Biochemist: The target is a STAS domain-containing protein from Gammaproteobacteria, and the stretch shown may be only one domain of it. Target sequence: MFGNEWMTTHMAESITYQLEKFSDISKAESLHEKLESYLNDGVNVSIDASQVERIDTSAMQILLSLFATMEKQHMQYSISNPSEPFVKAASLLGVSEFLKLQH
The binder is an antibody Fv, with a heavy chain (HC) and a light chain (LC), each numbered sequentially from its first residue. Starting sequences: VH: EVQLVESGGGLVQPGGSLRLSCAASGFTVEYNAIHWVRQAPGKGLEWIGEIRVNFGSTNVHEKFKDRFTISVDKAKNSAYLQMNSLRAEDTAVYYCTRYVRDQDTGELIPVWGQGTLVTVSS VL: DIQLTQSPSSLSASVGDRVTITCRASESVKGGNRDKLQWYQQKPGKAPKLLIYAASKLQSGVPSRFSGSGSGTDFTLTISSLQPEDFATYYCQQLKYPVTFGQGTKLEIK

Backbone model:
């Protein structure tokens, strides 16, 4: 039953992508293009959110869209060392559990 | 700039234990998967396993799971391969490696250490 | 486990020859939209050196005489004009779990 669903979760390649201090709409196109390329290449993604001082809804929506697709394809994703502003933004949008944020 | 350096190899008797170290520089092991690969004298390459601290996962091949464990010490920026119940067929050069894509270009940039020799002999 | 079988296991060739080495996988090595298949060169006493990744993409700094082709389960490494420094053992590798390597192809120049 689950044989084909395991293929994408069994990839050895990964990357840690560091978000900039300001992850806003002016940076959203570049972020989307870079992360989509890793998804298309079958690469697991960890987002380093430690430097984030401000993240707006557009950047957060790109992360949500990426991780939703990765979930459907059974790929690994994570948010590492989320800053307080990042956690607050995720909480306001009600997506902390989906992003697997830890306390 | 980016380097992996293996150490801790040597001569050990069958049934013994040995801990190999993989010291990283130029990047952090917390954010990069570290793999262990070995090569017996005159033989091919064999993957042992990997650890991904950021994903909270460790993957060790079924062949080795009962005897080998992979761990990380973030403070020393190092990965380790603990080998127990060693056998003659475990004699090999052990490499640590990283299979990481360049964040900007997407190019696969592997890093291999120089290797450390483990000899298991009676 | 995905088995990778290389052919031939060894060969001898002269400088200037075109050389092909094949790698056959027991099942698909695709992850996402890519064949997760690499080619390495290894000289005695040295760690493997990456030549080709994602089946056909040439690593930076690798001479253009090296090329890779194939998809799915059947892959080929080609050296278009063999040079003296190309004697080595060549390995294919796939990056689905568990990661596996081909058994190697020893290329002797002469």
Which surface does it cover, and how firm is the evidence?

Structural biologist: Every structure and every change in binding here is computed by a model that scores predicted interfaces; nothing is measured. The modelled site combines a strand running from target Glu13 to Gln18, the loop before it (Thr9 to Ala12), the neighboring strands around Val45 and Tyr77, and a helix end carrying Lys34 and Asp41. It offers greasy patches beside acidic ones. In the starting design, HC Phe55 packs across Ser14, Val45 and Tyr77, HC Arg101 forms salt bridges with Glu13 and Asp41, and LC Arg34 and Lys36 pair with Asp41 and Glu13 respectively. LC Leu95 and Tyr97 line the Thr9 to Ala12 loop.

Biochemist: The first trial is Y97R in LC, in CDR-L3. What does arginine do there?

Structural biologist: The replacement is far less likely to bind, by the model. Tyr97 packs on target His10, Met11 and Ala12, and its backbone hydrogen-bonds with the backbone of His10. With arginine, the model finds no placement it trusts. A likely reason is that a charged side chain suits this mostly uncharged patch poorly. Tyr97 stays.

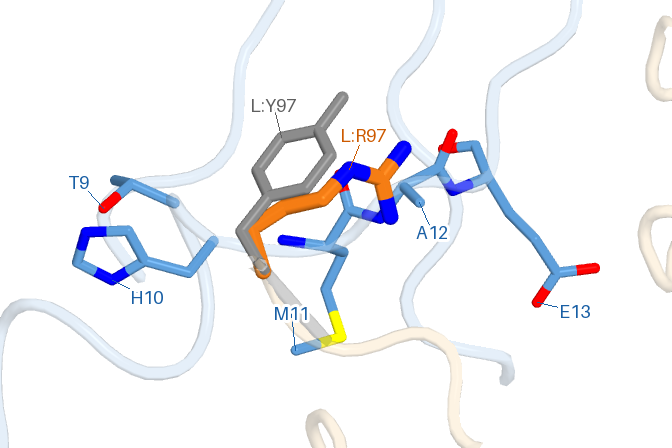
LC Y97R laid onto the earlier design's pose, near target His10, Met11, Ala12 and Glu13; the old side chain is gray, the new one orange and the target's residues blue. Each close-up shows one of several predicted models, with close polar atoms joined by dashes; only those that persist from model to model count as bonds in the text.

Biochemist: Next is E50V in HC, in CDR-H2, which trades a negative charge for a small greasy side chain.

Structural biologist: It is strongly disfavored by the calculation. Glu50 makes only slight contact with target Ala12, yet no reliable pose survives the change to valine. So slight a contact doesn't explain so large a loss, and the working design keeps Glu50.

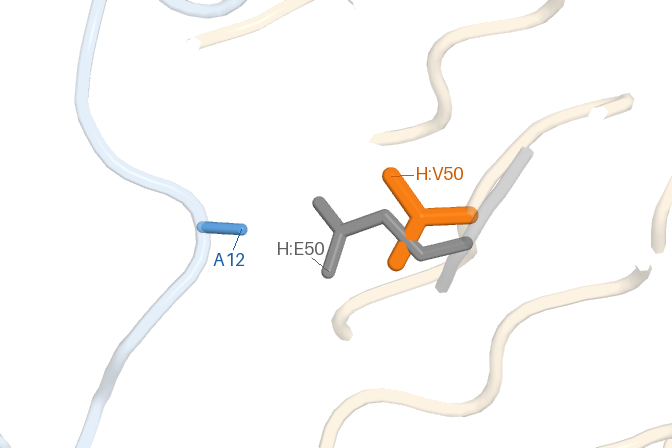
HC E50V beside target Ala12.

Biochemist: The third trial is F55Y in HC, also in CDR-H2. It adds just one hydroxyl to the ring.

Structural biologist: That hydroxyl is expected to hurt badly. Phe55 packs on target Ser14, Asn44, Val45, Ser46, Gln76 and Tyr77, while the tyrosine version has no dependable pose. Perhaps the added polar group is poorly accommodated in this packed spot, but without a pose that remains a guess. Phe55 stays.

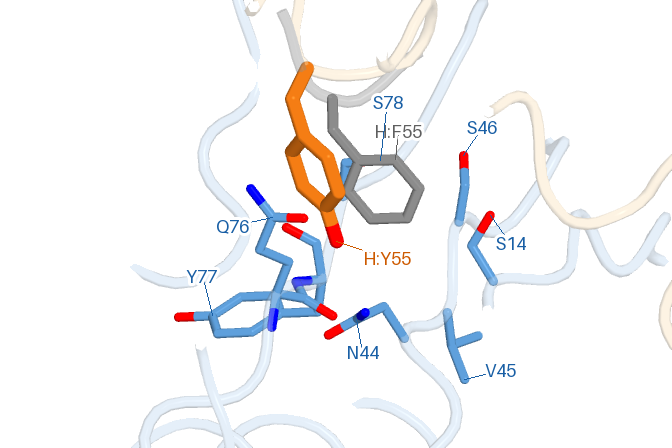
HC F55Y laid onto the earlier design's pose, among target Ser14, Val45, Ser46, Gln76 and Tyr77.

Biochemist: Now G31A in LC, in CDR-L1. What does one extra methyl group do?

Structural biologist: Predicted binding hardly moves. Gly31 only grazes target Met11, Asn40, Asp41 and Gly42; Ala31 packs on Met11. The added contact is probably too small to matter, so glycine is retained.

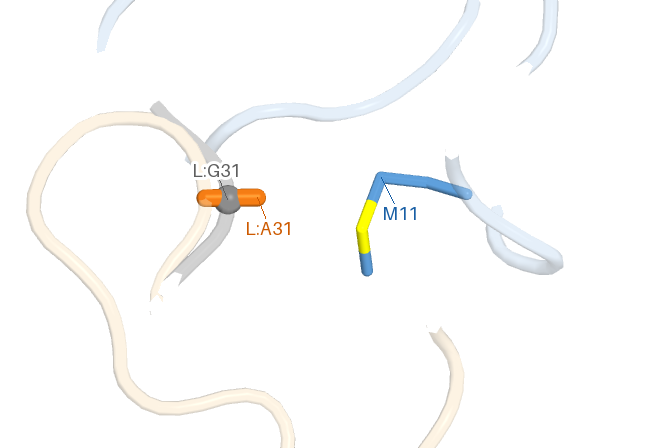
LC G31A beside target Met11.

Biochemist: L95D in LC returns to CDR-L3, putting an acid where there is a greasy side chain.

Structural biologist: The model rates it far less likely to bind. Leu95 packs on target Ala12 and Glu13, and its backbone hydrogen-bonds with that of Ala12. With aspartate there is no trustworthy pose. The new negative charge would sit near Glu13, also negative, so repulsion is a reasonable inference. The working design is unchanged.

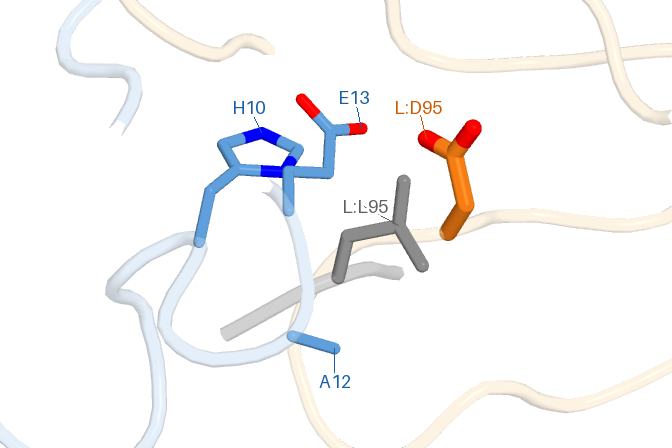
LC L95D near target His10, Ala12 and Glu13.

Biochemist: F55W in HC goes back to CDR-H2, this time with a larger aromatic ring.

Structural biologist: This one is predicted to bind about as well as the working design. Trp55 still packs on target Asn44, Gln76 and Tyr77, adds Ser78, and hydrogen-bonds to the backbone of Tyr77. It gives up packing on Ser14, Val45 and Ser46. Nearby, HC Asn54 gains a hydrogen bond to Ser78. Gains and losses seem to balance, and Phe55 is kept.

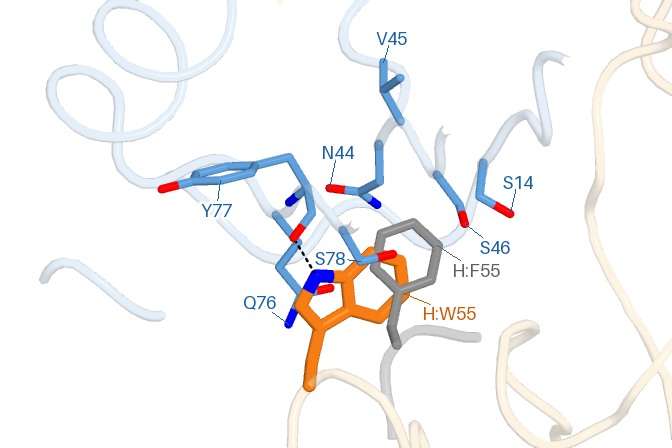
HC F55W among target Asn44, Val45, Gln76, Tyr77 and Ser78.

Biochemist: Y31L in HC is in CDR-H1. It swaps a polar aromatic for a plain greasy side chain.

Structural biologist: It is predicted to strengthen binding, and Leu31 enters the working design. Tyr31 packs on target Thr16, Asp48 and Ser80 and hydrogen-bonds to Asn81. Leu31 keeps only the packing on Thr16 and the hydrogen bond from its own backbone to Thr16. With fewer contacts listed, the interface doesn't explain the gain.

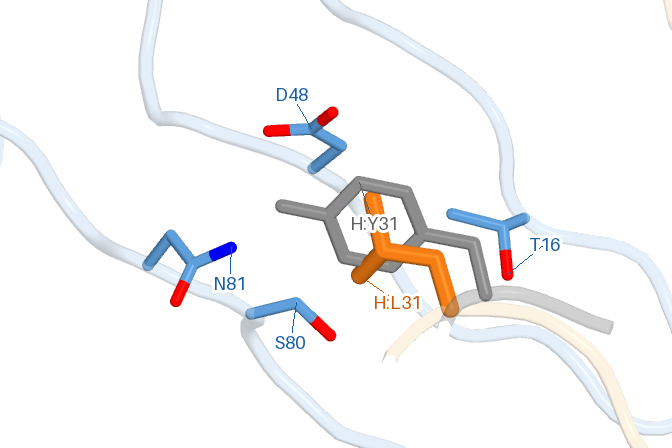
HC Y31L near target Thr16, Asp48, Ser80 and Asn81.

Biochemist: F55Y in HC comes up again, now with Leu31 in place. Does the new background change the answer?

Structural biologist: No, tyrosine is again strongly disfavored by the calculation. Phe55 has the same packing partners as before, from target Ser14 across to Tyr77, and Tyr55 once more leaves no reliable pose. The hydroxyl remains the only difference between the two side chains, so the earlier inference stands, as does Phe55.

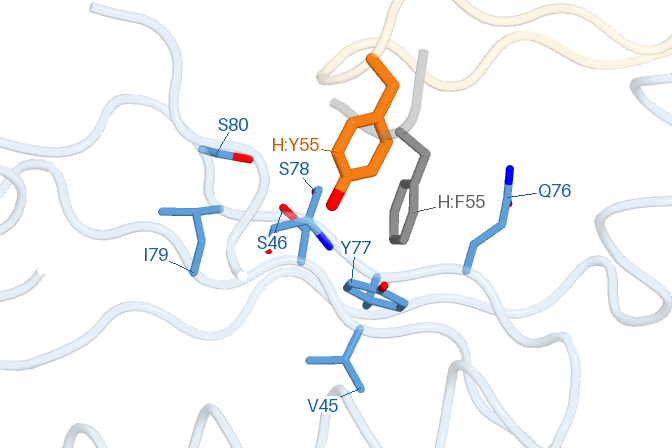
HC F55Y laid onto the earlier design's pose, near target Val45, Ser46, Gln76, Tyr77 and Ser78.

Biochemist: D104E in HC, in CDR-H3, keeps the negative charge and lengthens the side chain.

Structural biologist: The calculation sees no real difference. In the current working design, Asp104 has only light contact with target Lys34 and Tyr38. Glu104 forms a salt bridge with Lys34, and its backbone hydrogen-bonds to the same residue. Opposite charges make that pairing sensible, but it seems to add little here. Asp104 stays.

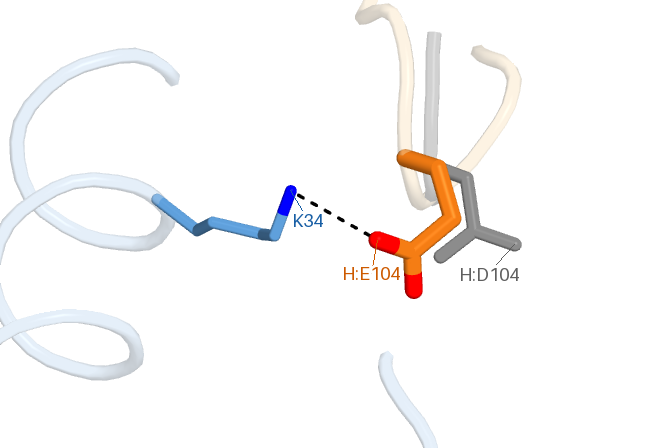
HC D104E beside target Lys34.

Biochemist: G31N in LC revisits CDR-L1 with a polar side chain.

Structural biologist: Asparagine is expected to hurt badly. It packs on target Met11, where Gly31 made only glancing contact, but nearby LC Asn33 loses its backbone-to-backbone hydrogen bond with target Asn40. The extra bulk may disturb the loop. Gly31 is kept.

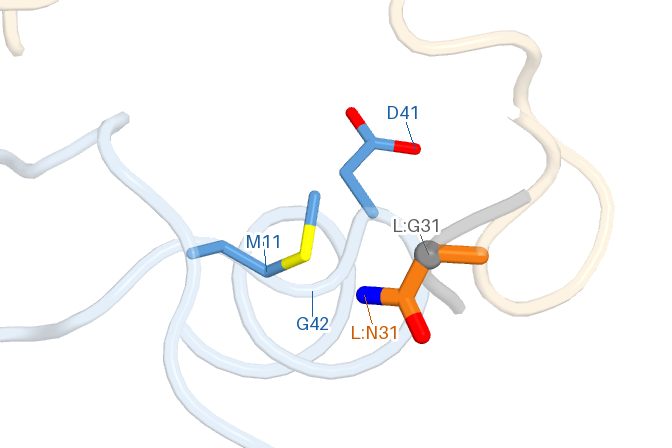
LC G31N near target Met11, Asp41 and Gly42.

Biochemist: L108R in HC is in CDR-H3 and brings in a positive charge. Target Glu13 is close by, so what happens?

Structural biologist: The variant is far less likely to bind, by the model. Leu108 has only a light touch on Glu13, and arginine leaves no dependable pose, despite a charge opposite to glutamate's. The contacts don't explain the loss. Leu108 remains.

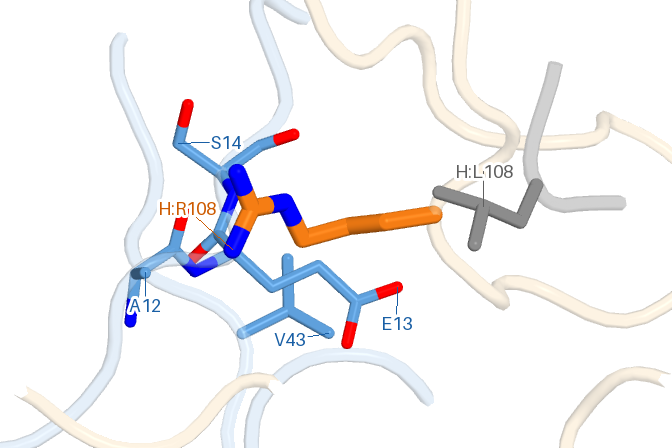
HC L108R laid onto the earlier design's pose, near target Ala12, Glu13, Ser14 and Val43.

Biochemist: G31Q in LC tests a longer polar side chain at the CDR-L1 glycine.

Structural biologist: It is predicted to weaken binding, though less severely than asparagine. Gln31 also packs on target Met11, so that contact alone evidently doesn't pay. Size again looks like the problem, although it doesn't explain why the smaller asparagine fares worse. Glycine stays.

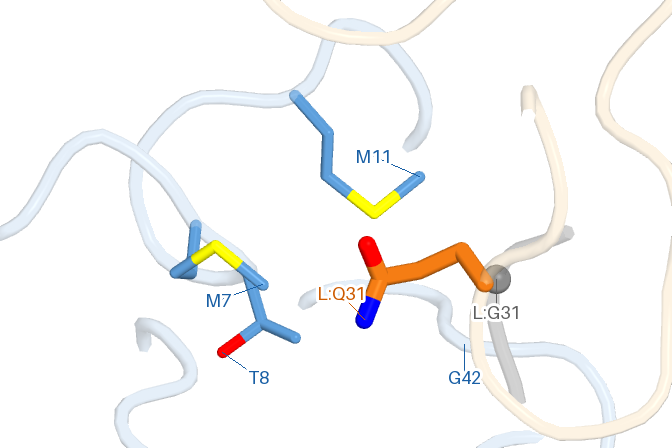
LC G31Q near target Met7, Thr8, Met11 and Gly42.

Biochemist: Y97L in LC returns to CDR-L3, replacing the aromatic ring with a greasy side chain.

Structural biologist: Predicted binding stays level. Leu97 keeps the backbone hydrogen bond with target His10 and packs on Met7, His10 and Ala12, losing Met11. HC His35 and Tyr99 now pack on Ala12, and Tyr99 on Glu13 too, while HC Asn54 loses its hydrogen bond to Ser46. An uncharged, greasy side chain seems sufficient here. Tyr97 is retained.

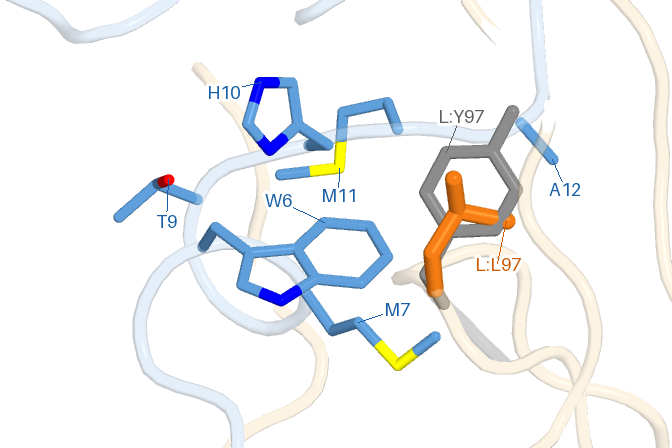
LC Y97L near target Met7, Thr9, His10, Met11 and Ala12.

Biochemist: Y97I in LC puts a branched greasy side chain at the same place.

Structural biologist: It too is about even with the working design, by the model. Ile97 keeps the backbone hydrogen bond with target His10 and packs on His10 and Ala12. The shifts elsewhere match those with leucine: HC His35 and Tyr99 gain packing, and HC Asn54 loses Ser46. The same inference holds, and Tyr97 stays.

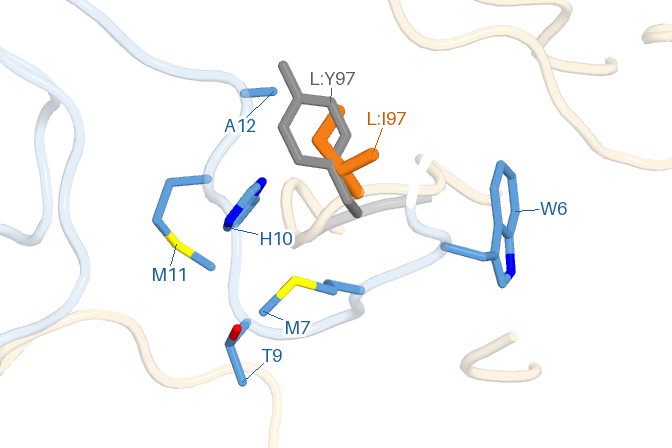
LC Y97I near target Met7, His10, Met11 and Ala12.

Biochemist: V100G in HC, in CDR-H3, removes a side chain altogether.

Structural biologist: The replacement is favored by the calculation, and Gly100 joins Leu31 in the working design. Val100 only brushes target Ser14, and Gly100 has no steady contact. Elsewhere, HC Asn54 gains a hydrogen bond to Ser80 and HC Arg101 packs on Val43. Losing the bulk may let neighboring residues settle better, though that is an inference.

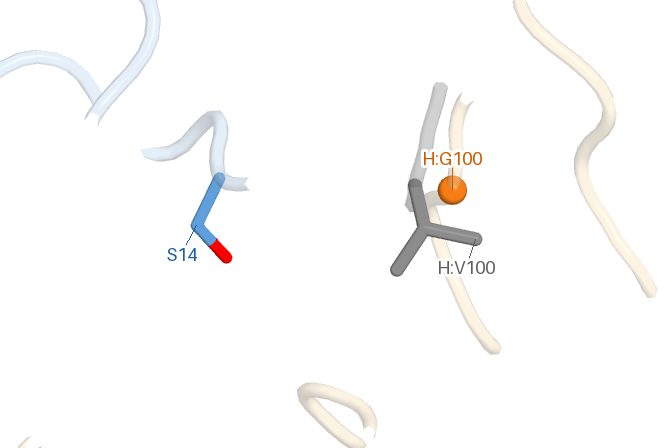
HC V100G beside target Ser14.

Biochemist: G31V in LC puts a branched greasy side chain at the CDR-L1 glycine.

Structural biologist: Valine is expected to hurt. It packs on target His10 and Met11, but HC Arg101 loses its packing on Glu13 and Val43, and LC Asn33 loses its backbone hydrogen bond with Asn40. Bulk at this position again appears costly, and Gly31 stays.

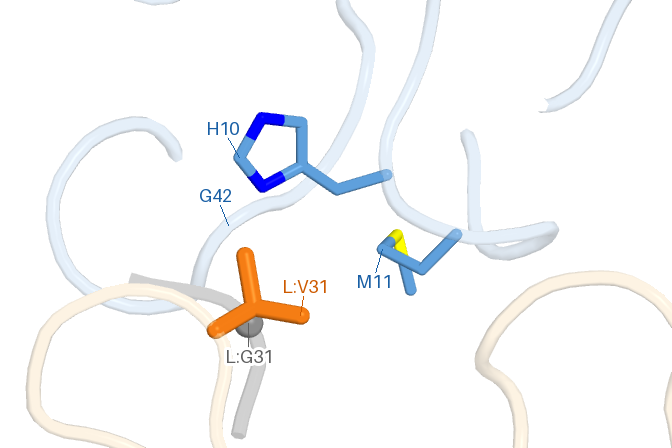
LC G31V near target His10, Met11 and Gly42.

Biochemist: Which design stands as the best overall?

Structural biologist: The one carrying Y31L and V100G in HC, with LC unchanged. It is predicted to bind far better than the starting design, and the model is moderately confident in its interface. Final sequences: VH: EVQLVESGGGLVQPGGSLRLSCAASGFTVELNAIHWVRQAPGKGLEWIGEIRVNFGSTNVHEKFKDRFTISVDKAKNSAYLQMNSLRAEDTAVYYCTRYGRDQDTGELIPVWGQGTLVTVSS VL: DIQLTQSPSSLSASVGDRVTITCRASESVKGGNRDKLQWYQQKPGKAPKLLIYAASKLQSGVPSRFSGSGSGTDFTLTISSLQPEDFATYYCQQLKYPVTFGQGTKLEIK

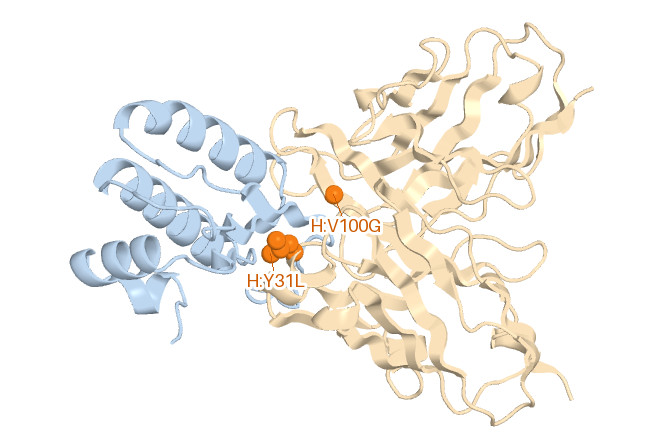
The whole final complex, with the target pale blue, the binder pale orange and the side chains that differ from the start shown as orange spheres.

Biochemist: What does this target want from a binder?

Structural biologist: The predictions favor a large aromatic at HC 55, Phe or Trp but not Tyr, over the patch from target Ser14 to Tyr77. At LC 97 they accept Tyr, Leu or Ile against His10 and Ala12, but not Arg. LC 95 favors Leu over Asp beside Glu13. LC 31 should stay small: Gly or Ala holds, while Val, Gln and Asn cost predicted binding.

In HC, Leu is preferred to Tyr at 31 and Gly to Val at 100, each on the strength of a single comparison. An acid of either length serves at 104, near Lys34. Glu50 and Leu108 are best left alone, since Val and Arg there fail for reasons the contacts don't show.

Positive side chains at HC 101, LC 34 and LC 36 answer the target's acidic Glu13 and Asp41 in the final model, and HC Asn54 hydrogen-bonds to Thr16, Ser46 and Ser80. Those four positions look important but are never varied, so their value is inferred. The broader caution is that added contacts don't guarantee better predicted binding: bulk at LC 31 gains packing and still loses, while Leu31 in HC gives up contacts and gains.